# Changes to an antibody Fv modelled against a cyanobacterial GATA-type domain

The target is a GATA-type domain-containing protein from Cyanobacteriota, possibly a single domain of it. Its binding site is made largely of strands and loops, with a short helical stretch at one edge.

Target sequence: MLVILQNEQLLSTEKVCNGCLMANHGGTPRWQKGKLGCGQCLGKSGQNQPMIYQCQMGFHLVNIE

Starting Fv: VH: QVQLVQSGAEVKKPGSSVKVSCKASGGTFGRNKVSWVRQAPGQGLEWMGWIAPAAGITNYAQKFQGRVIITADESSNTAYMELNSLKSEDTAVYYCAKHEVLYDSDNPDSFVTVPAIWGQGTMVTVSS VL: DIVLTQTPLSLPVSLGDQASISCRSSQSLLDIIGNDLFHWYLQKPGQSPKLLIYKVSNRLSGVPDRFSGSGSGTDFTLKISRVEAEDLGVYFCSQESIYGTYTFGAGTKLELK

The two are predicted to dock like this:
Amino acid sequence: MLVILQNEQLLSTEKVCNGCLMANHGGTPRWQKGKLGCGQCLGKSGQNQPMIYQCQMGFHLVNIE
Amino acid sequence: QVQLVQSGAEVKKPGSSVKVSCKASGGTFGRNKVSWVRQAPGQGLEWMGWIAPAAGITNYAQKFQGRVIITADESSNTAYMELNSLKSEDTAVYYCAKHEVLYDSDNPDSFVTVPAIWGQGTMVTVSS
Amino acid sequence: DIVLTQTPLSLPVSLGDQASISCRSSQSLLDIIGNDLFHWYLQKPGQSPKLLIYKVSNRLSGVPDRFSGSGSGTDFTLKISRVEAEDLGVYFCSQESIYGTYTFGAGTKLELK
């Protein structure tokens, strides 16, 4: 699932995606098979580091399984 | 086009607090972040933090953590920055800046979100 | 924390000169996923900062094509091909971290000789 990366902490996307026109109708990120439909991939900083995404509202996201 | 109009200049004593307002006119903040950035006389720009008003989420620069409180009132299209325990080195012009999403014209998947629309600034002077 | 170091701090020019302003990052922005999160602002005397160039090299609408930005990793440059009076002021580089924080360079004052 996608979570917000902020101040080295992980935050729920609920407050951001609830009511967001770019999100799914249920207020979740448009995430399918590693692609963020409401944002972009920024990359990763190392081989064992998570991929970082950015939504169009400017939040940075990581996928945690 | 949205304009940001800030509250007027303030003179404060050391140890007091100041609360600066930033009102969106000709539109709203929407779902975009609003940053607060200060500039001491003759100095550069120093980012203090932002708020995402729709989500109620804030992010503060480490230097200001514990002294700054950024809030927003969506019904009035107004953001606020409160700085506590003022010192003389807090004398500065305080700016609000609304973030904008900027796209490549032929690629909507290529964008950036960046502080782009700035208020006129609010001078806060801290002196005995 | 990322430190942006601008050089020169003061750049005296004559109108019509080419000007070049450098910004160096304390860490490679490629290594911290911040290369596209690098921007330039201009603050004219008595005015608020204005966004000039975003994503290293993209001019904001209305910015003349005499302005160009370039760079990658640690070294970024803003060039003005022919300085005009309206270009005078202080130029700031900026970057956003992956944690959503911002920093600015100390500024470069472009001024007449």

Numbering is sequential along each chain, and binder residues are marked VH or VL. All structures and outcomes are computed rather than measured, with binding judged by how a structure predictor rates each candidate's interface. Each candidate is built from, and compared with, the best design so far, called the incumbent.

## 1. Candidate VL I33E

VL I33, in CDR-L1, only grazes target L42 and G43. With glutamate in its place, predicted affinity rises and the candidate becomes the incumbent. VL E33 makes no steady contact itself, but nearby VL D31 now packs against target K44 and hydrogen-bonds to its backbone. The benefit may be indirect, with a charged side chain suiting a mostly exposed position and letting the loop settle differently.

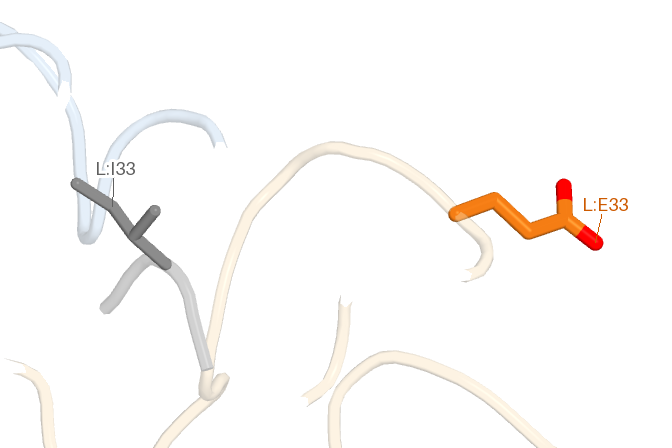
VL I33E is shown with the old binder laid onto the new pose, the old side chain gray and the new one orange; target residues, blue in these close-ups, are too distant to appear. Dashes in these pictures mark polar contacts in a single prediction; the text counts only contacts that most of the models share.

## 2. Candidate VL N35T

VL N35, also in CDR-L1, packs on target L42 and hydrogen-bonds to the backbone of target C41 and L42. Predicted affinity is essentially unchanged, and the incumbent stays. Threonine keeps the packing and bonds to target L42 backbone to backbone, so another small polar residue apparently serves here.

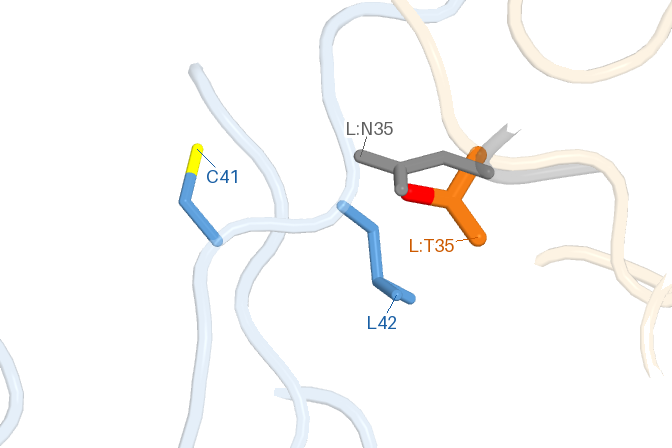
VL N35T is shown beside target C41 and L42.

## 3. Candidate VH A55P, VH S110F, VL Y99L

VH A55 rests on target K15 and V16, VH S110 brushes target Q40, and VL Y99 lies against target L5, N7 and E8. The modelled interface deteriorates, and the changes are dropped. The proline keeps the alanine's partners and the phenylalanine packs on target Q40, but VL L99 shifts to target S45 and I52. Leaving the target's N-terminal segment may be the cost, although no change is tested alone.

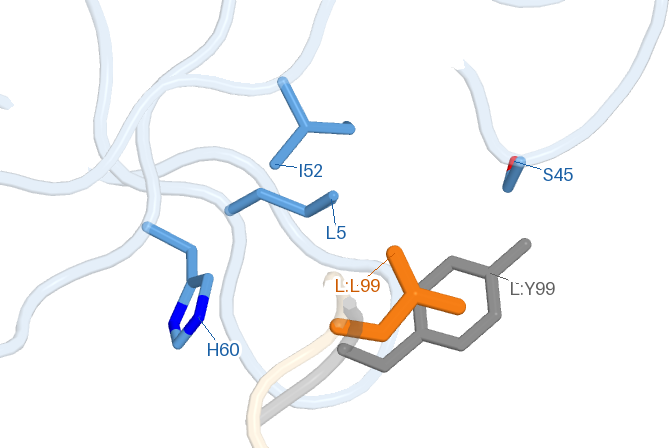
VL Y99L is shown with target L5, S45, I52 and H60, the old binder laid onto the new pose.

## 4. Candidate VH T58I, VL L30T, VL S97G

VH T58 and VL S97 hydrogen-bond through their backbones to target Q6 and H60, respectively, while VL L30 packs on target L42. Predicted affinity falls, so the incumbent is retained. The complex cannot be modelled with confidence, which leaves both the new contacts and the responsible change uncertain.

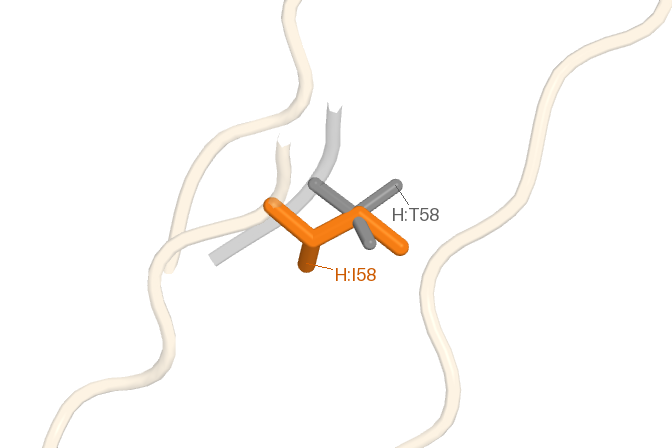
VH T58I is shown, with no target residue near enough to draw.

## 5. Candidate VH W50M, VH T113V

VH W50, in CDR-H2, packs on target Q6 and F59, and VH T113, in CDR-H3, sits against target G58. Together the changes improve the modelled interface, and both are carried forward. Methionine makes only glancing contact with the tryptophan's partners, while valine stays on target G58. Trading a hydroxyl for a methyl may suit that close packing, but the two changes share the credit.

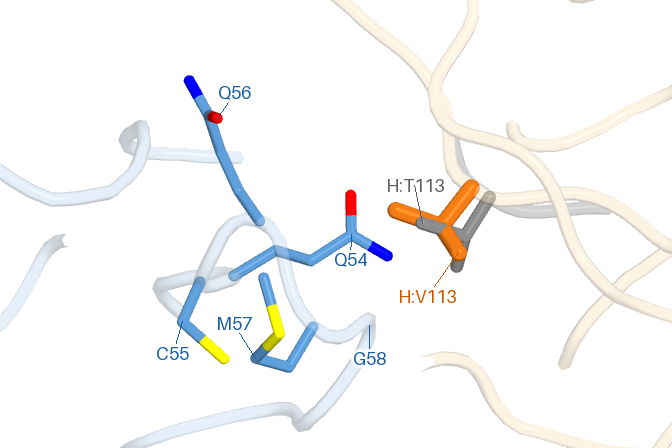
VH T113V is shown with target Q54 through G58.

## 6. Candidate VL S97G

This change, earlier part of candidate 4, is now made alone at a CDR-L3 serine whose backbone bonds to target H60. Predicted affinity rises, giving a new incumbent. Glycine loses that bond and hardly reaches the histidine, so the contacts do not explain the gain. The result does suggest that the trouble in candidate 4 involved its other changes.

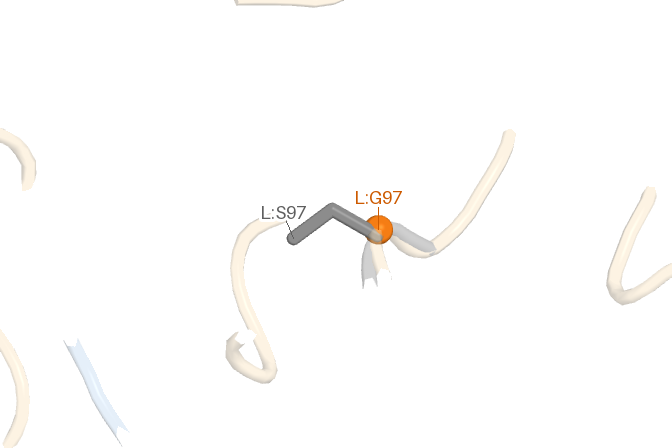
VL S97G is shown, with no target residue within drawing range.

## 7. Candidate VL N35F, VL Y99D

VL N35 bonds to the backbone of target C41 and L42, and VL Y99 covers target L5, N7 and E8. The modelled interface deteriorates sharply, and neither change is kept. Phenylalanine packs on target L42 and I52 but has no side-chain group for the asparagine's hydrogen bonds. Aspartate makes only a backbone bond with target N7, giving up the ring's packing and bringing a negative charge near target E8. Either change could account for the drop.

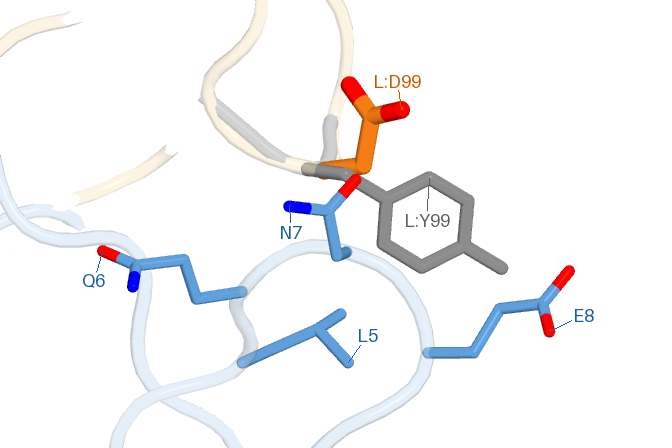
VL Y99D is shown with target L5, Q6, N7 and E8.

## 8. Candidate VH A52Y, VH V114A, VL G100Q

VH A52 touches target F59, VH V114 has no lasting contact, and VL G100 skims target H60. Predicted affinity rises, and all three changes enter the incumbent. VH Y52 spans target V16, M57 and F59, while VL Q100 packs on target F59 and H60 and bonds to the backbone of target L5. VH A114 stays clear of the target. The larger side chains plausibly fill space on either side of target F59, though their contributions are not separated.

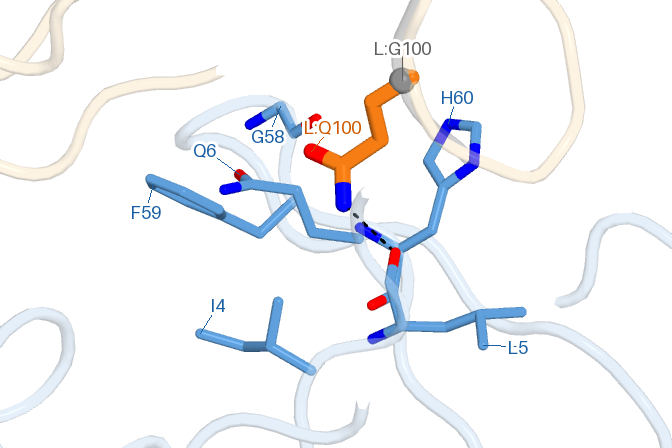
VL G100Q is shown with target I4 through Q6 and G58 through H60.

## 9. Candidate VH M50W, VL D31N, VL E33I

VH M50 lightly touches target Q6, VL D31 packs on and bonds to target K44, and VL E33 has no steady partner. This combination lowers predicted affinity and is set aside. The tryptophan regains target Q6 and F59, and the isoleucine packs on target L42. However, VL N31 scarcely reaches target K44, VL L30 and I32 lose target G43, and VL N35 loses its bond to target C41. CDR-L1 appears to sit less well as a whole.

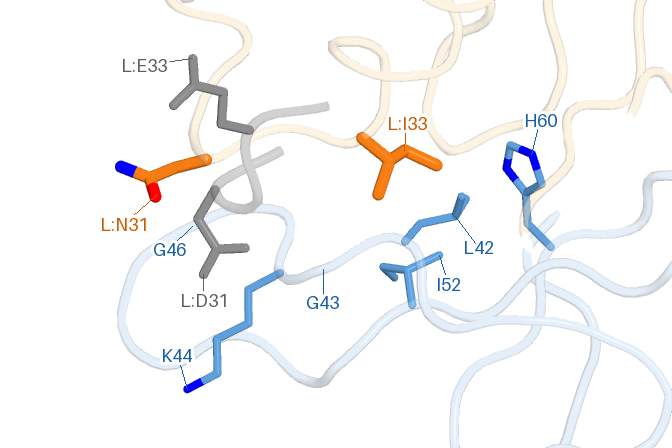
VL D31N and VL E33I are shown with target L42, G43, K44, G46, I52 and H60.

## 10. Candidate VH N32R, VH M50W, VL D31N

VH N32, in CDR-H1, has no steady contact, VH M50 grazes target Q6, and VL D31 holds target K44. The modelled interface is about as good as before, and the incumbent stands. Arginine brushes target Q56 and M57, tryptophan packs on target Q6 and F59, and VL N31 again lacks the bonds to target K44. Those bonds thus seem dispensable in this setting, which points to VL E33I as the liability in candidate 9.

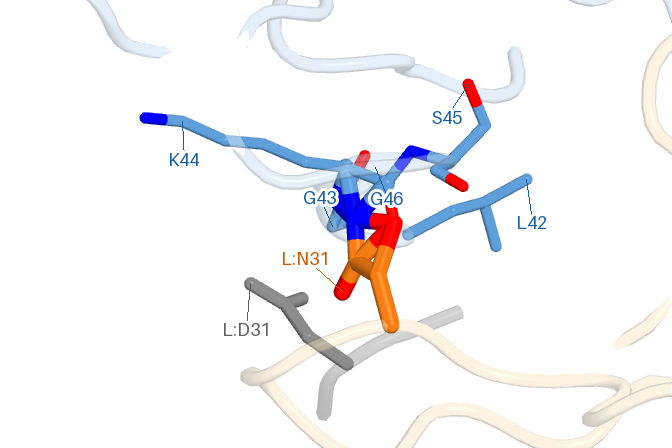
VL D31N is shown with target L42 through G46.

## 11. Candidate VH M50W, VL E33I

VH M50 sits at the edge of target Q6, and VL E33 makes no stable contact. Predicted affinity falls steeply, leaving the incumbent in place. The tryptophan packs as before, whereas the isoleucine only skirts target L42 and I52. VL L30 loses target L42 and G43, and VL D31 loses its backbone-to-backbone bond with target K44. Given candidates 1 and 10, isoleucine is the likelier cause, perhaps by unsettling CDR-L1.

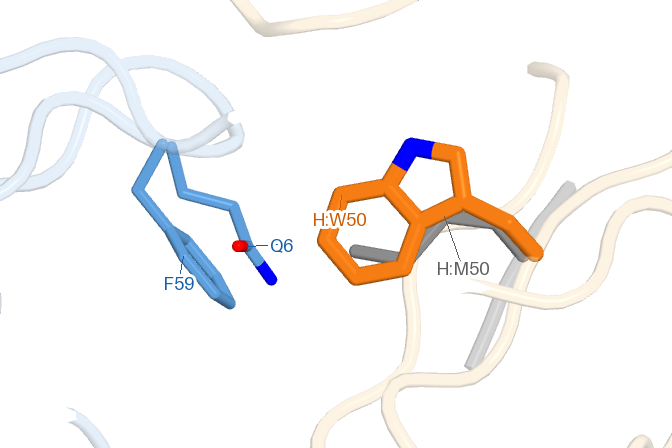
VH M50W is shown with target Q6 and F59.

## 12. Candidate VH N32R, VL G97S

VH N32 has no regular partner, and VL G97 just reaches target H60. Predicted affinity holds level, and the changes are not adopted. Arginine again brushes target Q56 and M57, and serine does not recover its earlier bond to target H60. The advantage of glycine may depend on its surroundings, or the arginine may offset its loss.

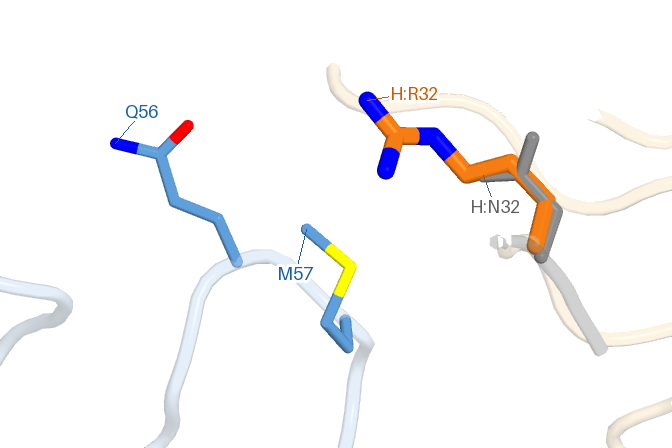
VH N32R is shown near target Q56 and M57.

## 13. Candidate VH R31N, VH Y52A, VH V113T

VH R31 bonds to the backbone of target V16 and N18 and packs on target C20. VH Y52 covers target V16, M57 and F59, and VH V113 rests on target G58. A large fall in predicted affinity follows, and the incumbent remains. Asparagine instead bonds to the backbone of target G19 and packs on target M57, alanine retains only target F59, and threonine stays on target G58. Losing both the arginine's reach and the tyrosine's coverage probably weakens this side of the site.

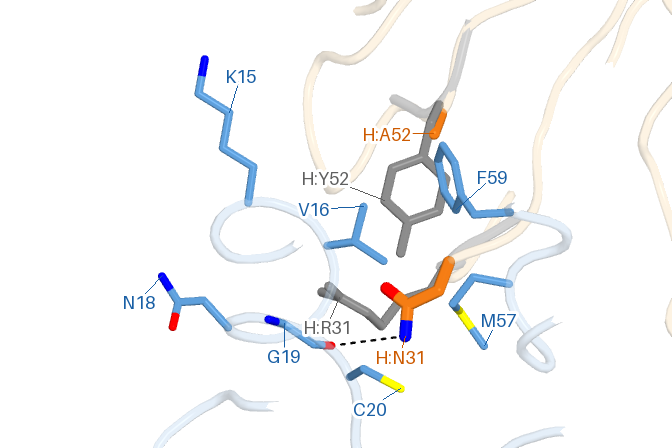
VH R31N and VH Y52A are shown with target K15, V16, N18, G19, C20, M57 and F59.

## 14. Candidate VH R31K, VH N59Y

VH R31 engages target V16, N18 and C20, while VH N59 packs on target Q6. The modelled interface deteriorates markedly, and the pair is discarded. Tyrosine keeps target Q6 and adds packing and a hydrogen bond with target N7. Lysine, like asparagine before it, moves to target G19 and M57. Positive charge alone may therefore not replace arginine's branched hydrogen-bond donor group, although the tyrosine could also be at fault.

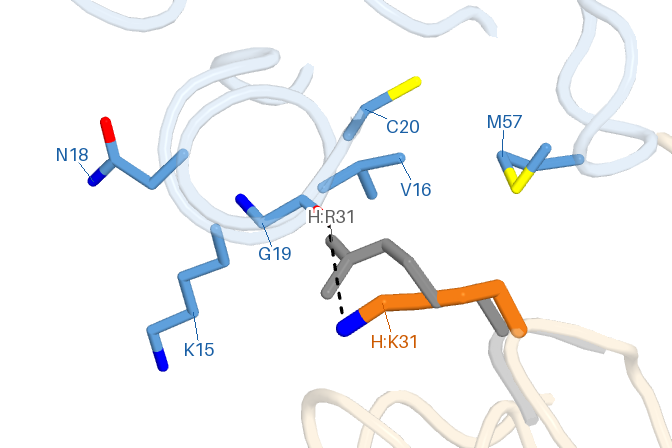
VH R31K is shown with target K15, V16, N18, G19, C20 and M57.

## 15. Candidate VH V101F

VH V101, in CDR-H3, makes marginal contact with target Q56. Predicted affinity barely moves, and the incumbent is kept. Phenylalanine packs on target Q56, but VH Y103 loses its hydrogen bond to the same residue, so gains and losses may cancel.

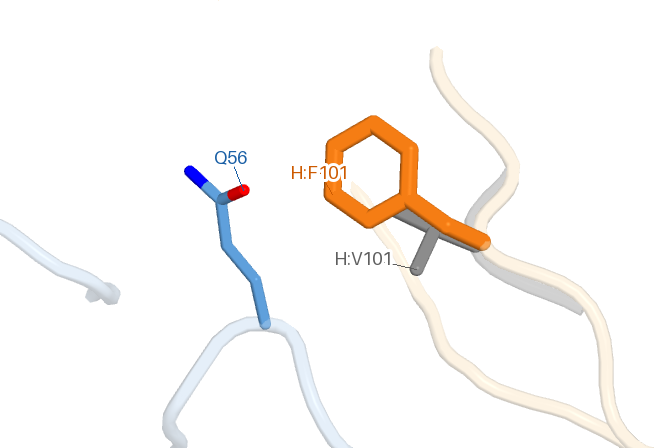
VH V101F is shown beside target Q56.

## What the predictions favor

The best design is candidate 8, which carries VH W50M, A52Y, T113V and V114A with VL I33E, S97G and G100Q. Its predicted affinity is far higher than that of the starting Fv, and its interface is modelled with confidence.

Final Fv: VH: QVQLVQSGAEVKKPGSSVKVSCKASGGTFGRNKVSWVRQAPGQGLEWMGMIYPAAGITNYAQKFQGRVIITADESSNTAYMELNSLKSEDTAVYYCAKHEVLYDSDNPDSFVVAPAIWGQGTMVTVSS VL: DIVLTQTPLSLPVSLGDQASISCRSSQSLLDIEGNDLFHWYLQKPGQSPKLLIYKVSNRLSGVPDRFSGSGSGTDFTLKISRVEAEDLGVYFCSQEGIYQTYTFGAGTKLELK

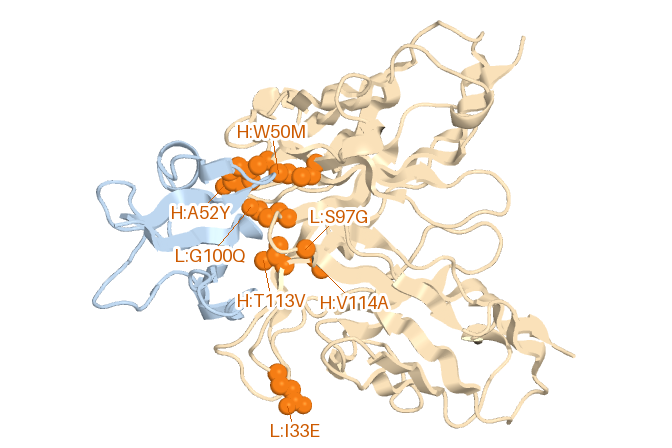
The final complex is shown with the target pale blue, the binder pale orange and side chains that differ from the start as orange spheres.

The predictions favor close packing around target M57 through H60, with tyrosine at VH 52, valine at VH 113 and glutamine at VL 100, each introduced alongside other changes. They also favor polar groups that reach the target's backbone: arginine at VH 31 for target V16 and N18, and a small polar residue at VL 35 beside target L42. Tyrosine at VL 99 covers the target's N-terminal segment. VH K33 on target G58 and VH F111 across target Q40 and Q56 persist from the start, though neither is varied.

At VL 33, the predictions favor glutamate even without a direct contact, and isoleucine is best avoided. Replacing VH R31 or VL Y99, or placing an aromatic ring at VL 35, also looks risky, though that evidence comes from combined changes. Extra bulk at VH 32, 50 or 101 brings no evident predicted gain, so a new contact is not in itself a reason to keep a change.